# An antibody against the helical face of a putative Se/S carrier protein

One tyrosine, on a helix it shares with two lysines and a phenylalanine, is ringed by the starting antibody's heavy-chain side chains. It belongs to our target, the putative Se/S carrier protein-like domain-containing protein from Eubacteriales.

The target sequence: MTQHYLALSSITYAYKAKSYLFQRGIESNVVKTPKKLSSSGGCGYSLKVSEDPDYVANLLRSSGFEVVSIL

The starting antibody Fv: VH: EVKLEESGGGLVQPGGSMKLSCVASGFTFSFYAINWVRQSPEKGLEWVAEIIVEGDIVVTYYAESVKGRFTISSDKSKRSVYLQMNNLRAEDTGIYFCSLGGRYDEYWGQGTLVTVSS VL: QAVVTQESALTTSPGETVTLTCRSSTGAITESSVVNWVQEKPDHLFTGLIGGGGRRFPGVPARFSGSLIGDKAALTITGAQTDDEAIYFCALQAGWYTVFGGGTKLTVL

Computed backbone of the complex, before any changes:
């Protein structure tokens, strides 16, 4: 299964987003952003998801979360 | 059976400090959130603070009305969450509840009364 | 910040269907929102009923259901019972914060 990384602004922010997704039934993990991807911005932490990253990013943004980038 | 039990409330003067405890047992979640919520006749239910725990990672969130004065923390070995309340004000008076929430359940304690009065 | 508004009081009878609503001042409550419903009985006995996505928590009677009606969240009790007399709060996750409604006092005569 292809894994996707959504860059967020802080680890605290990432865990709040994980909690939100968990309540929506979407699995995610807070991970350190892979080094080769970290130049794209963010806090060095990302949400790792296997669902469609555009769908997840839109869901988070519509609920007031800032998704810095999809990596 | 999940159980939450608050303690530590009482009477305190404005400007004083108080520490509340929430003992949480009966669950084995690797990822969970505990909230402090207070109830008063004037404001109804008001969210105060949240602590999210996953393994050794602990993150915290605060309502604007308490930020800088209240600190939420945990002691995993005692299965406890704490609310340290400093520089207390009359408007902090209320019954303080801890709650454990997740996708599949939500549990509340019985509350502990905090009265801030001269 | 969001202000969450609920009916202050509703009256129903045993066996009737009653719907409580929850509205946000900042916009429509949608499928992306997280809205919880909580029951308060004397003396300050809080029981979680409905969680995100309208999911009923374990042990909560099937007569309780959560849904969206237009731009509001709704709690429906199908076939109300006398021990459903309580205060019902909705809680909306608004970004980093949880905002509670003022509560609806449900009377069952």
């Amino acid at each position: 299964m292809t894994q996707h990384y959504l860059a967020l602004s802080s680890i605290t922010y990432a865990y709040k987003a994980k909690s939100y997704l968990f309540q929506r039934g979407i699995e995610s993990n807070v991970v350190k952003t892979p080094k080769k991807l970290s130049s794209s911005g963010g806090c060095g932490y990302s949400l790792k998801v296997s669902e469609d990253p555009d769908y997840v990013a839109n869901l988070l943004r519509s609920s007031g979360f800032e998704v810095v980038s999809i990596l | 059976e999940v159980k939450l039990e608050e303690s530590g409330g009482g009477l305190v003067q404005p400007g004083g400090s108080m520490k509340l405890s929430c003992v949480a047992s009966g669950f084995t979640f690797s990822f969970y959130a505990i909230n402090w919520v207070r109830q008063s006749p004037e404001k109804g239910l008001e969210w105060v603070a949240e602590i999210i725990v996953e393994g050794d990672i602990v993150v915290t969130y605060y309502a604007e009305s308490v930020k800088g004065r209240f600190t939420i923390s945990s002691d995993k070995s005692k299965r406890s969450v704490y609310l340290q309340m400093n520089n207390l004000r009359a408007e902090d008076t209320g019954i303080y509840f801890c709650s454990l929430g997740g996708r599949y359940d939500e549990y509340w304690g019985q509350g502990t009364l905090v009265t801030v009065s001269s | 910040q969001a202000v969450v508004t609920q009916e202050s009081a509703l009256t129903t009878s045993p066996g009737e269907t009653v719907t409580l609503t929850c509205r946000s001042s900042t916009g429509a409550i949608t499928e992306s929102s997280v809205v919880n419903w909580v029951q308060e009985k004397p003396d300050h006995l809080f029981t979680g009923l409905i969680g995100g996505g309208g999911r009923r928590f374990p042990g909560v009677p099937a007569r309780f259901s959560g849904s969206l009606i237009g731009d509001k969240a709704a709690l429906t009790i199908t076939g109300a019972q006398t021990d459903d007399e309580a205060i019902y709060f909705c809680a909306l996750q608004a970004g980093w914060y949880t905002v509670f409604g003022g509560g609806t006092k449900l009377t069952v005569l």

Every structure and every change in binding here is a computational prediction, unconfirmed by measurement. Numbering runs sequentially along each chain. Antibody residues are called heavy or light, and all others are the target's. Each round is compared with the parent sequence, the best design up to that point.

## The heavy loops and CDR-L1

What happens with heavy V59T in CDR-H2 and heavy G102P in CDR-H3? The modelled interface deteriorates sharply, leaving no reliable binding position. In the parent, heavy V59 rests against Y15 and heavy G102 just grazes F22. Threonine adds polarity beside an aromatic ring and proline constrains the backbone, so either replacement could be responsible.

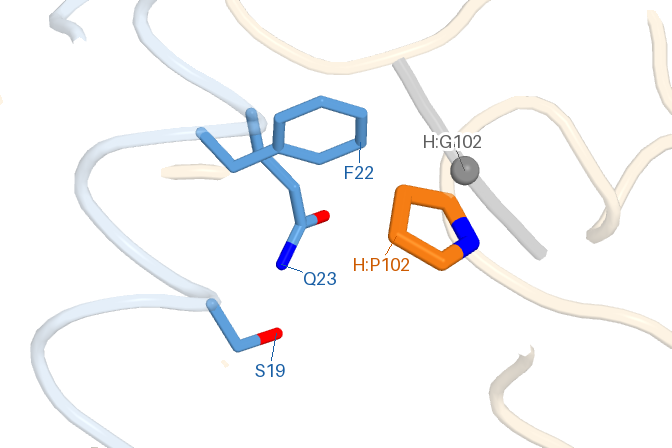
Heavy G102P is laid onto the earlier design's pose near S19, F22 and Q23, with the old side chain gray, the new one orange and target residues blue. Dashes in these pictures mark polar contacts in a single prediction; the text counts only contacts that most of the models share.

How does heavy F31S in CDR-H1 fare alongside light S32E in CDR-L1? The modelled interaction gets much weaker, and the antibody's placement becomes uncertain. Heavy F31 normally covers Y15, K18, S19 and F22, a surface serine is too small to span. Light S32 hydrogen-bonds to Y20, S62 and S63, where a long, charged glutamate may fit poorly.

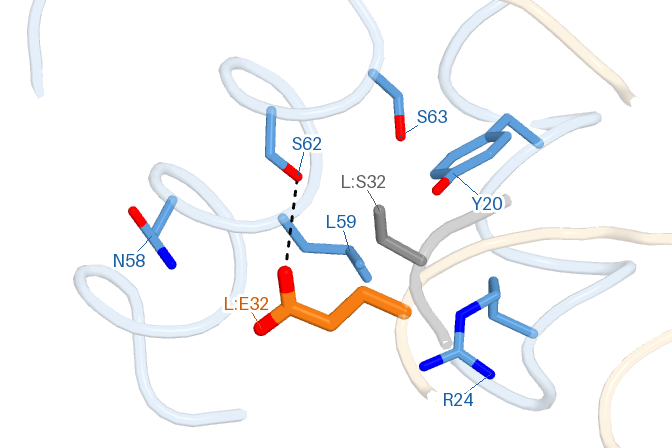
Light S32E is shown with Y20, R24, L59, S62 and S63.

What about the neighbouring replacements light S32A and light S33H? The modelled interface improves, and this becomes the parent sequence. Light A32 keeps the backbone hydrogen bond to Y20 and trades the bonds to S62 and S63 for nonpolar contact with L59. Light H33 brushes R24 and S62, where serine had no lasting contact. Elsewhere, heavy Y104 meets F22 and light G95 bonds to S63, backbone to backbone. The gain may be spread across these adjustments.

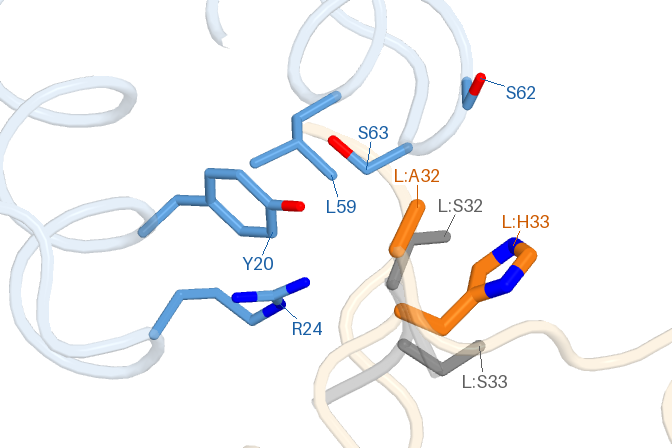
Light S32A and light S33H appear beside Y20, R24, L59, S62 and S63.

Suppose we make light A32V, with light G52I in CDR-L2? The modelled interaction gets weaker. Valine adds contact with S62 and S63, and isoleucine lies against Q23 and R24, where glycine only skimmed Q23. Heavy R103 also reaches Q23. However, heavy Y104 leaves F22, light V34 leaves R24, and light G95 loses its bond to S63. Local gains seem to come at the expense of the wider fit.

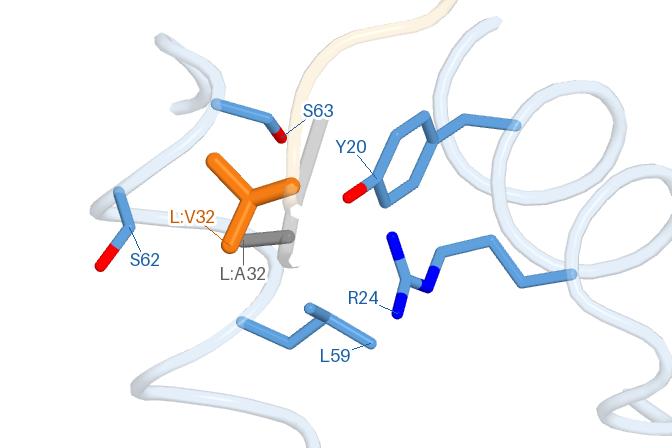
Light A32V is drawn among Y20, R24, L59, S62 and S63.

## Around the target's K16, K18 and F22

What follows from heavy E50D in CDR-H2 and light Q93R in CDR-L3? The modelled interface deteriorates. The shorter acid keeps its salt bridge with K16. The arginine preserves glutamine's hydrogen bond to Q23 and adds contact with S19 and Y20, but brings positive charge close to K16. Although light W96 gains contacts, the framework residue heavy Y61 loses its bonds to the backbone of T12 and K16. Repulsion and those lost bonds are plausible costs.

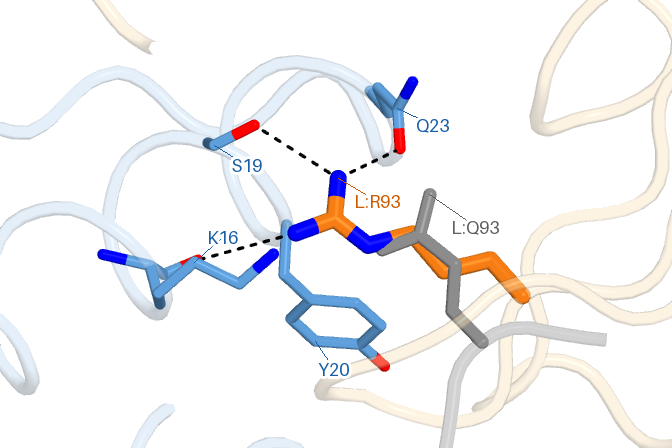
Light Q93R is shown with K16, S19, Y20 and Q23.

What does heavy E54D, in CDR-H2, do on its own? The modelled interaction gets stronger, and the replacement is carried forward. Aspartate retains the salt bridge with K18 and still leans on Y15, though glutamate's hydrogen bond to Y15 is gone. The contacts do not explain the gain, but a shorter acid might pay less to hold still.

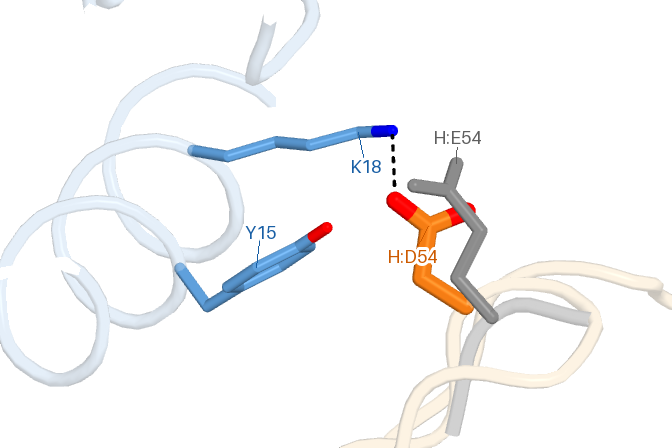
Heavy E54D appears beside Y15 and K18.

Now, what of heavy F31G with light A32T? A large deterioration follows, and the model cannot place the antibody with confidence. Glycine removes the ring that lies across K18, S19 and F22. Threonine adds a branched, polar group where alanine sits against S62. Both rounds that shrink heavy F31 also alter light 32, so we cannot separate the effects.

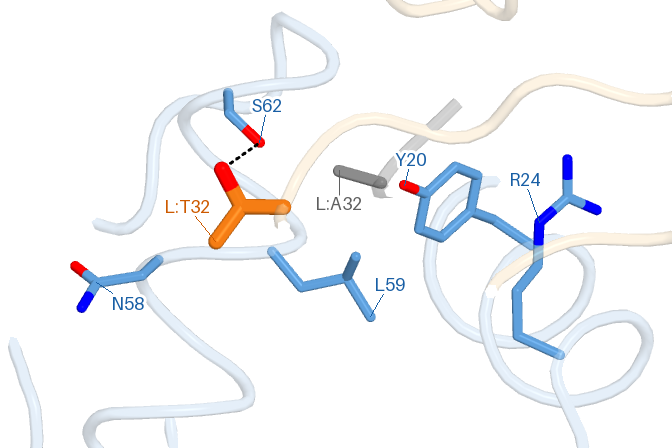
Light A32T is drawn with Y20, R24, N58, L59 and S62.

How does the antibody respond to heavy G102L alone? The modelled interaction gets far weaker. Glycine has only glancing contact with F22 and Q23, and leucine merely grazes F22, so the contacts say little. Together with the earlier proline, this suggests that the loop needs glycine's small size or backbone freedom.

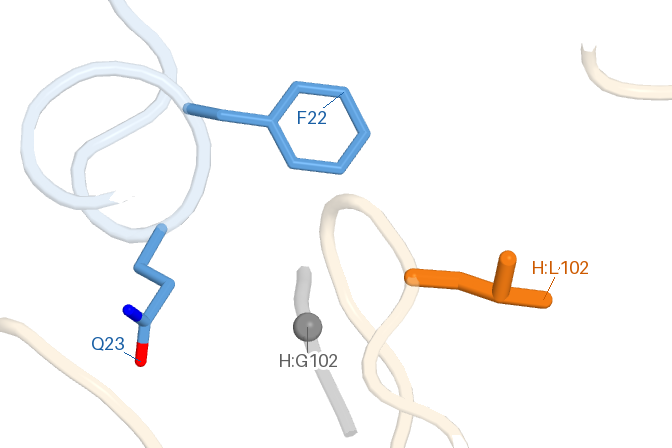
Heavy G102L is shown near F22 and Q23.

Where do heavy I57T in CDR-H2 and heavy R103A in CDR-H3 take us? To a weaker modelled interaction. Threonine still meets Y15 and alanine still meets F22, but arginine's contact with G25 disappears. Both replacements offer less hydrocarbon surface to an aromatic ring, which may account for the loss.

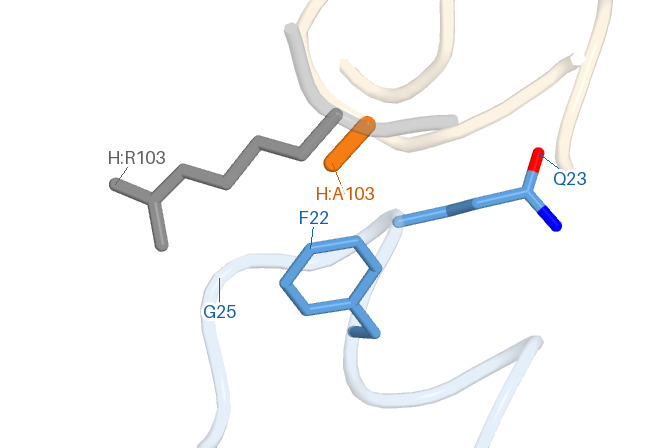
Heavy R103A appears with F22, Q23 and G25.

## The light-chain rim and heavy position 54

What do light G52H and light G95W, in CDR-L2 and CDR-L3, bring? The modelled interface is about as good as before, and the parent sequence stays. Histidine lies against R24 and hydrogen-bonds to it, while light V34 loses its own contact there. Tryptophan keeps glycine's backbone bond to S63 and spreads over Y13, G64 and F65. There is room for rings here, but no evident reward.

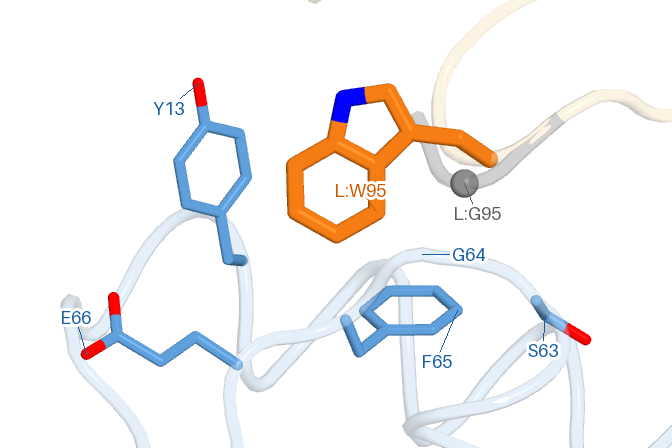
Light G95W is drawn with Y13, S63, G64, F65 and E66.

And light E31D, in CDR-L1? The modelled interaction is essentially unchanged, so the parent keeps its glutamate. Both acids hydrogen-bond to R24 through their backbone, which probably explains why side-chain length matters so little.

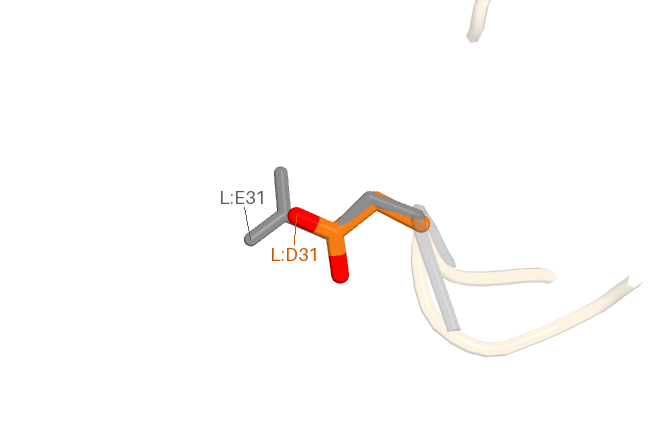
Light E31D is shown with no target residue close enough to be drawn.

What is the effect of heavy D54M? The modelled interface deteriorates severely, with no dependable pose remaining. Methionine could in principle lie against Y15 as aspartate does, but it cannot form the salt bridge with K18. Since this replacement comes alone and both acids support a complex, negative charge looks important here.

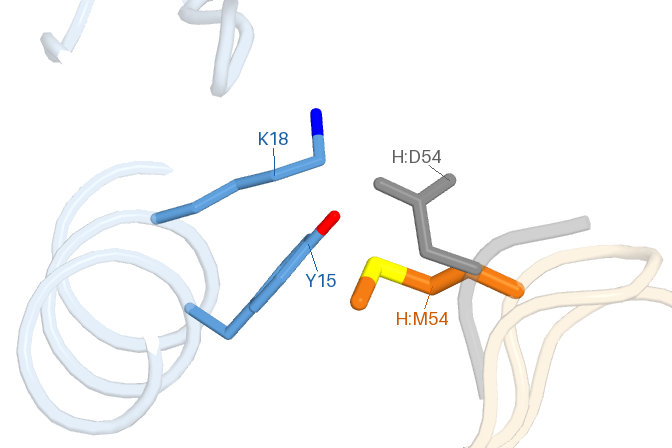
Heavy D54M appears beside Y15 and K18.

What if heavy D54R is paired with heavy F31M? The modelled interaction gets much weaker, and the complex is again uncertain. Arginine would face K18 with a like charge in place of the salt bridge, while methionine replaces the flat ring over K18, S19 and F22 with a flexible chain. Losing the acid could be enough, so we learn little about methionine.

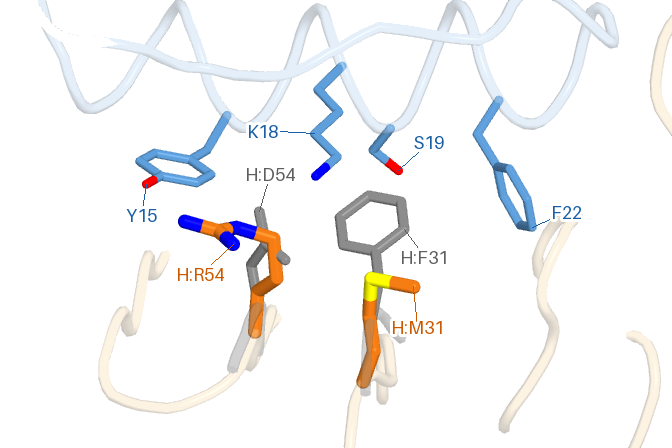
Heavy D54R and heavy F31M are laid onto the earlier design's pose near Y15, K18, S19 and F22.

## CDR-H3, CDR-L3 and their neighbours

How do heavy Y104I and light Q93N compare with the parent? The modelled interface deteriorates. Isoleucine does not sustain tyrosine's contact with F22, and asparagine only brushes Q23, to which glutamine hydrogen-bonds. Both seem to lack the reach, and a new backbone bond from light A32 to S63 does not compensate.

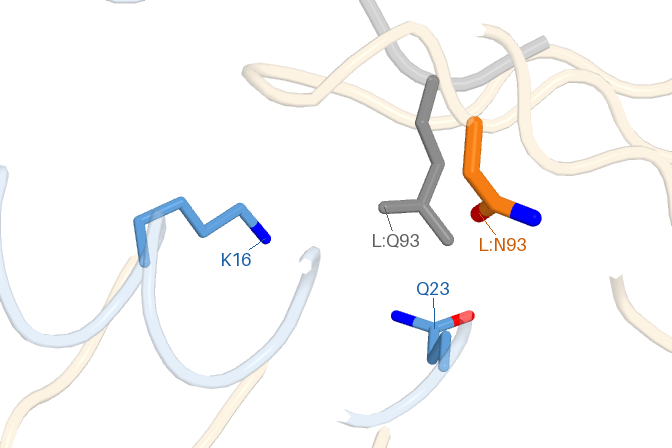
Light Q93N is drawn with K16 and Q23.

What comes of light E31Q with light A32W? The modelled interaction weakens greatly. Tryptophan keeps the backbone bond to Y20 and extends across Y55, N58, L59 and S62, and heavy R103 gains a salt bridge with E27. Yet light Q31 no longer bonds to R24, and both light V34 and light Q93 lose their hold on Q23. The bulky ring may be pushing the light chain out of position.

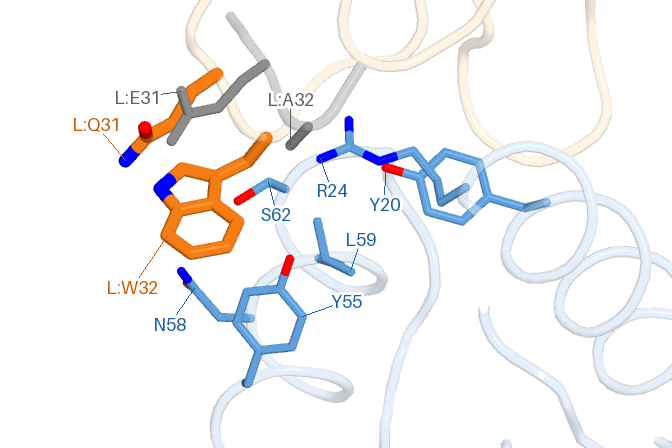
Light A32W and light E31Q appear among Y20, R24, Y55, N58, L59 and S62.

What happens with light E31R and light G95F? The modelled interaction holds roughly level, and neither is kept. Despite the reversed charge, light R31 retains the backbone bond to R24. Phenylalanine keeps the bond to S63 and covers Y13, G64 and F65, as tryptophan does. Both positions appear to work mainly through their backbones.

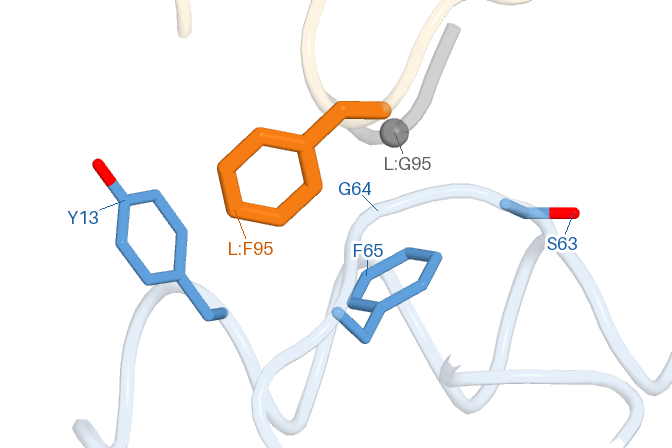
Light G95F is shown with Y13, S63, G64 and F65.

And heavy R103M together with light A94K in CDR-L3? The modelled interface improves, giving a new parent sequence. Methionine lies against F22 and Q23, where arginine meets F22 and G25. Lysine, like alanine, hardly reaches S63. Light A32 regains L59, and light H33 bonds to the backbone of S62. A long, uncharged side chain plausibly suits F22, although neither replacement is tested alone.

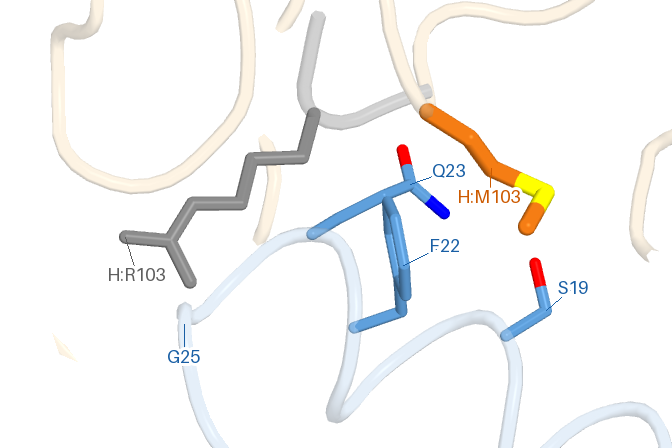
Heavy R103M is drawn with S19, F22, Q23 and G25.

What do heavy E50R and heavy Y104W do together? The modelled interface deteriorates drastically, and no trustworthy pose emerges. Arginine would turn the salt bridge with K16 into a meeting of like charges, while tryptophan puts a larger ring where tyrosine meets F22. Repulsion is a likely cause, but crowding may contribute.

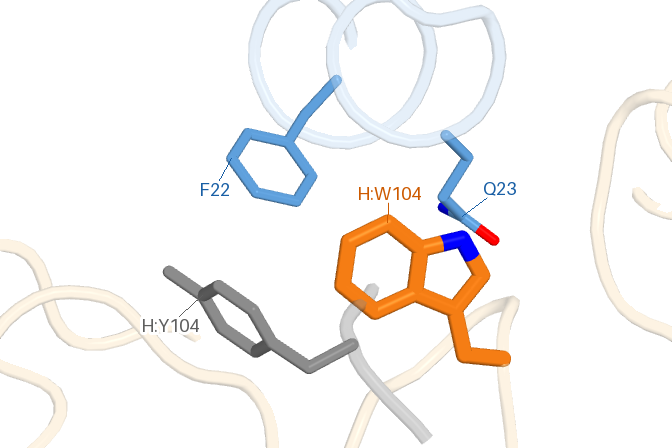
Heavy Y104W is laid onto the earlier design's pose near F22 and Q23.

## The whole interface

The best design carries heavy E54D and R103M with light S32A, S33H and A94K. Its modelled interaction is far stronger than the starting antibody's, and its interface is predicted with confidence.

Its sequence: VH: EVKLEESGGGLVQPGGSMKLSCVASGFTFSFYAINWVRQSPEKGLEWVAEIIVDGDIVVTYYAESVKGRFTISSDKSKRSVYLQMNNLRAEDTGIYFCSLGGMYDEYWGQGTLVTVSS VL: QAVVTQESALTTSPGETVTLTCRSSTGAITEAHVVNWVQEKPDHLFTGLIGGGGRRFPGVPARFSGSLIGDKAALTITGAQTDDEAIYFCALQKGWYTVFGGGTKLTVL

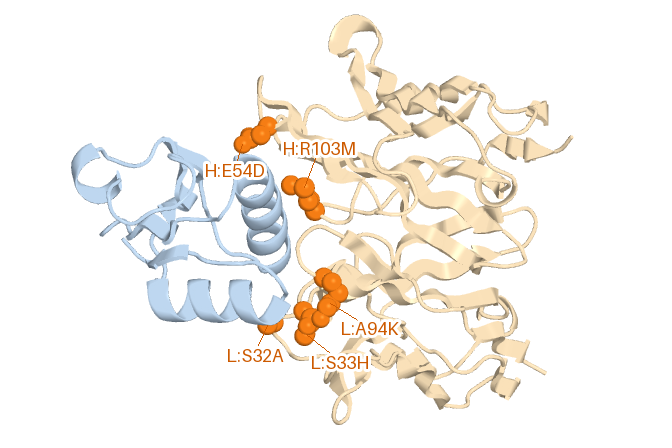
The final complex shows the target in pale blue, the antibody in pale orange, and side chains that differ from the start as orange spheres.

So what does this target want? The predictions favor acids facing its lysines: glutamate at heavy 50 for K16, and aspartate at heavy 54 for K18. They favor nonpolar surface against its aromatic rings, with heavy I57 and V59 at Y15, heavy F31, M103 and Y104 at F22, and light W96 at Y13. Heavy Y61 and light Q93 supply hydrogen bonds, while light A32 and H33 fit the patch around Y20, L59 and S62.

The clearest things to avoid, judging by single replacements, are removing the acid at heavy 54 and enlarging the glycine at heavy 102. Paired replacements also argue against positive charge near K16 or K18, loss of the ring at heavy 31, and bulk at light 32. Light 31 and 95 appear to accept varied side chains as long as their backbone bonds survive.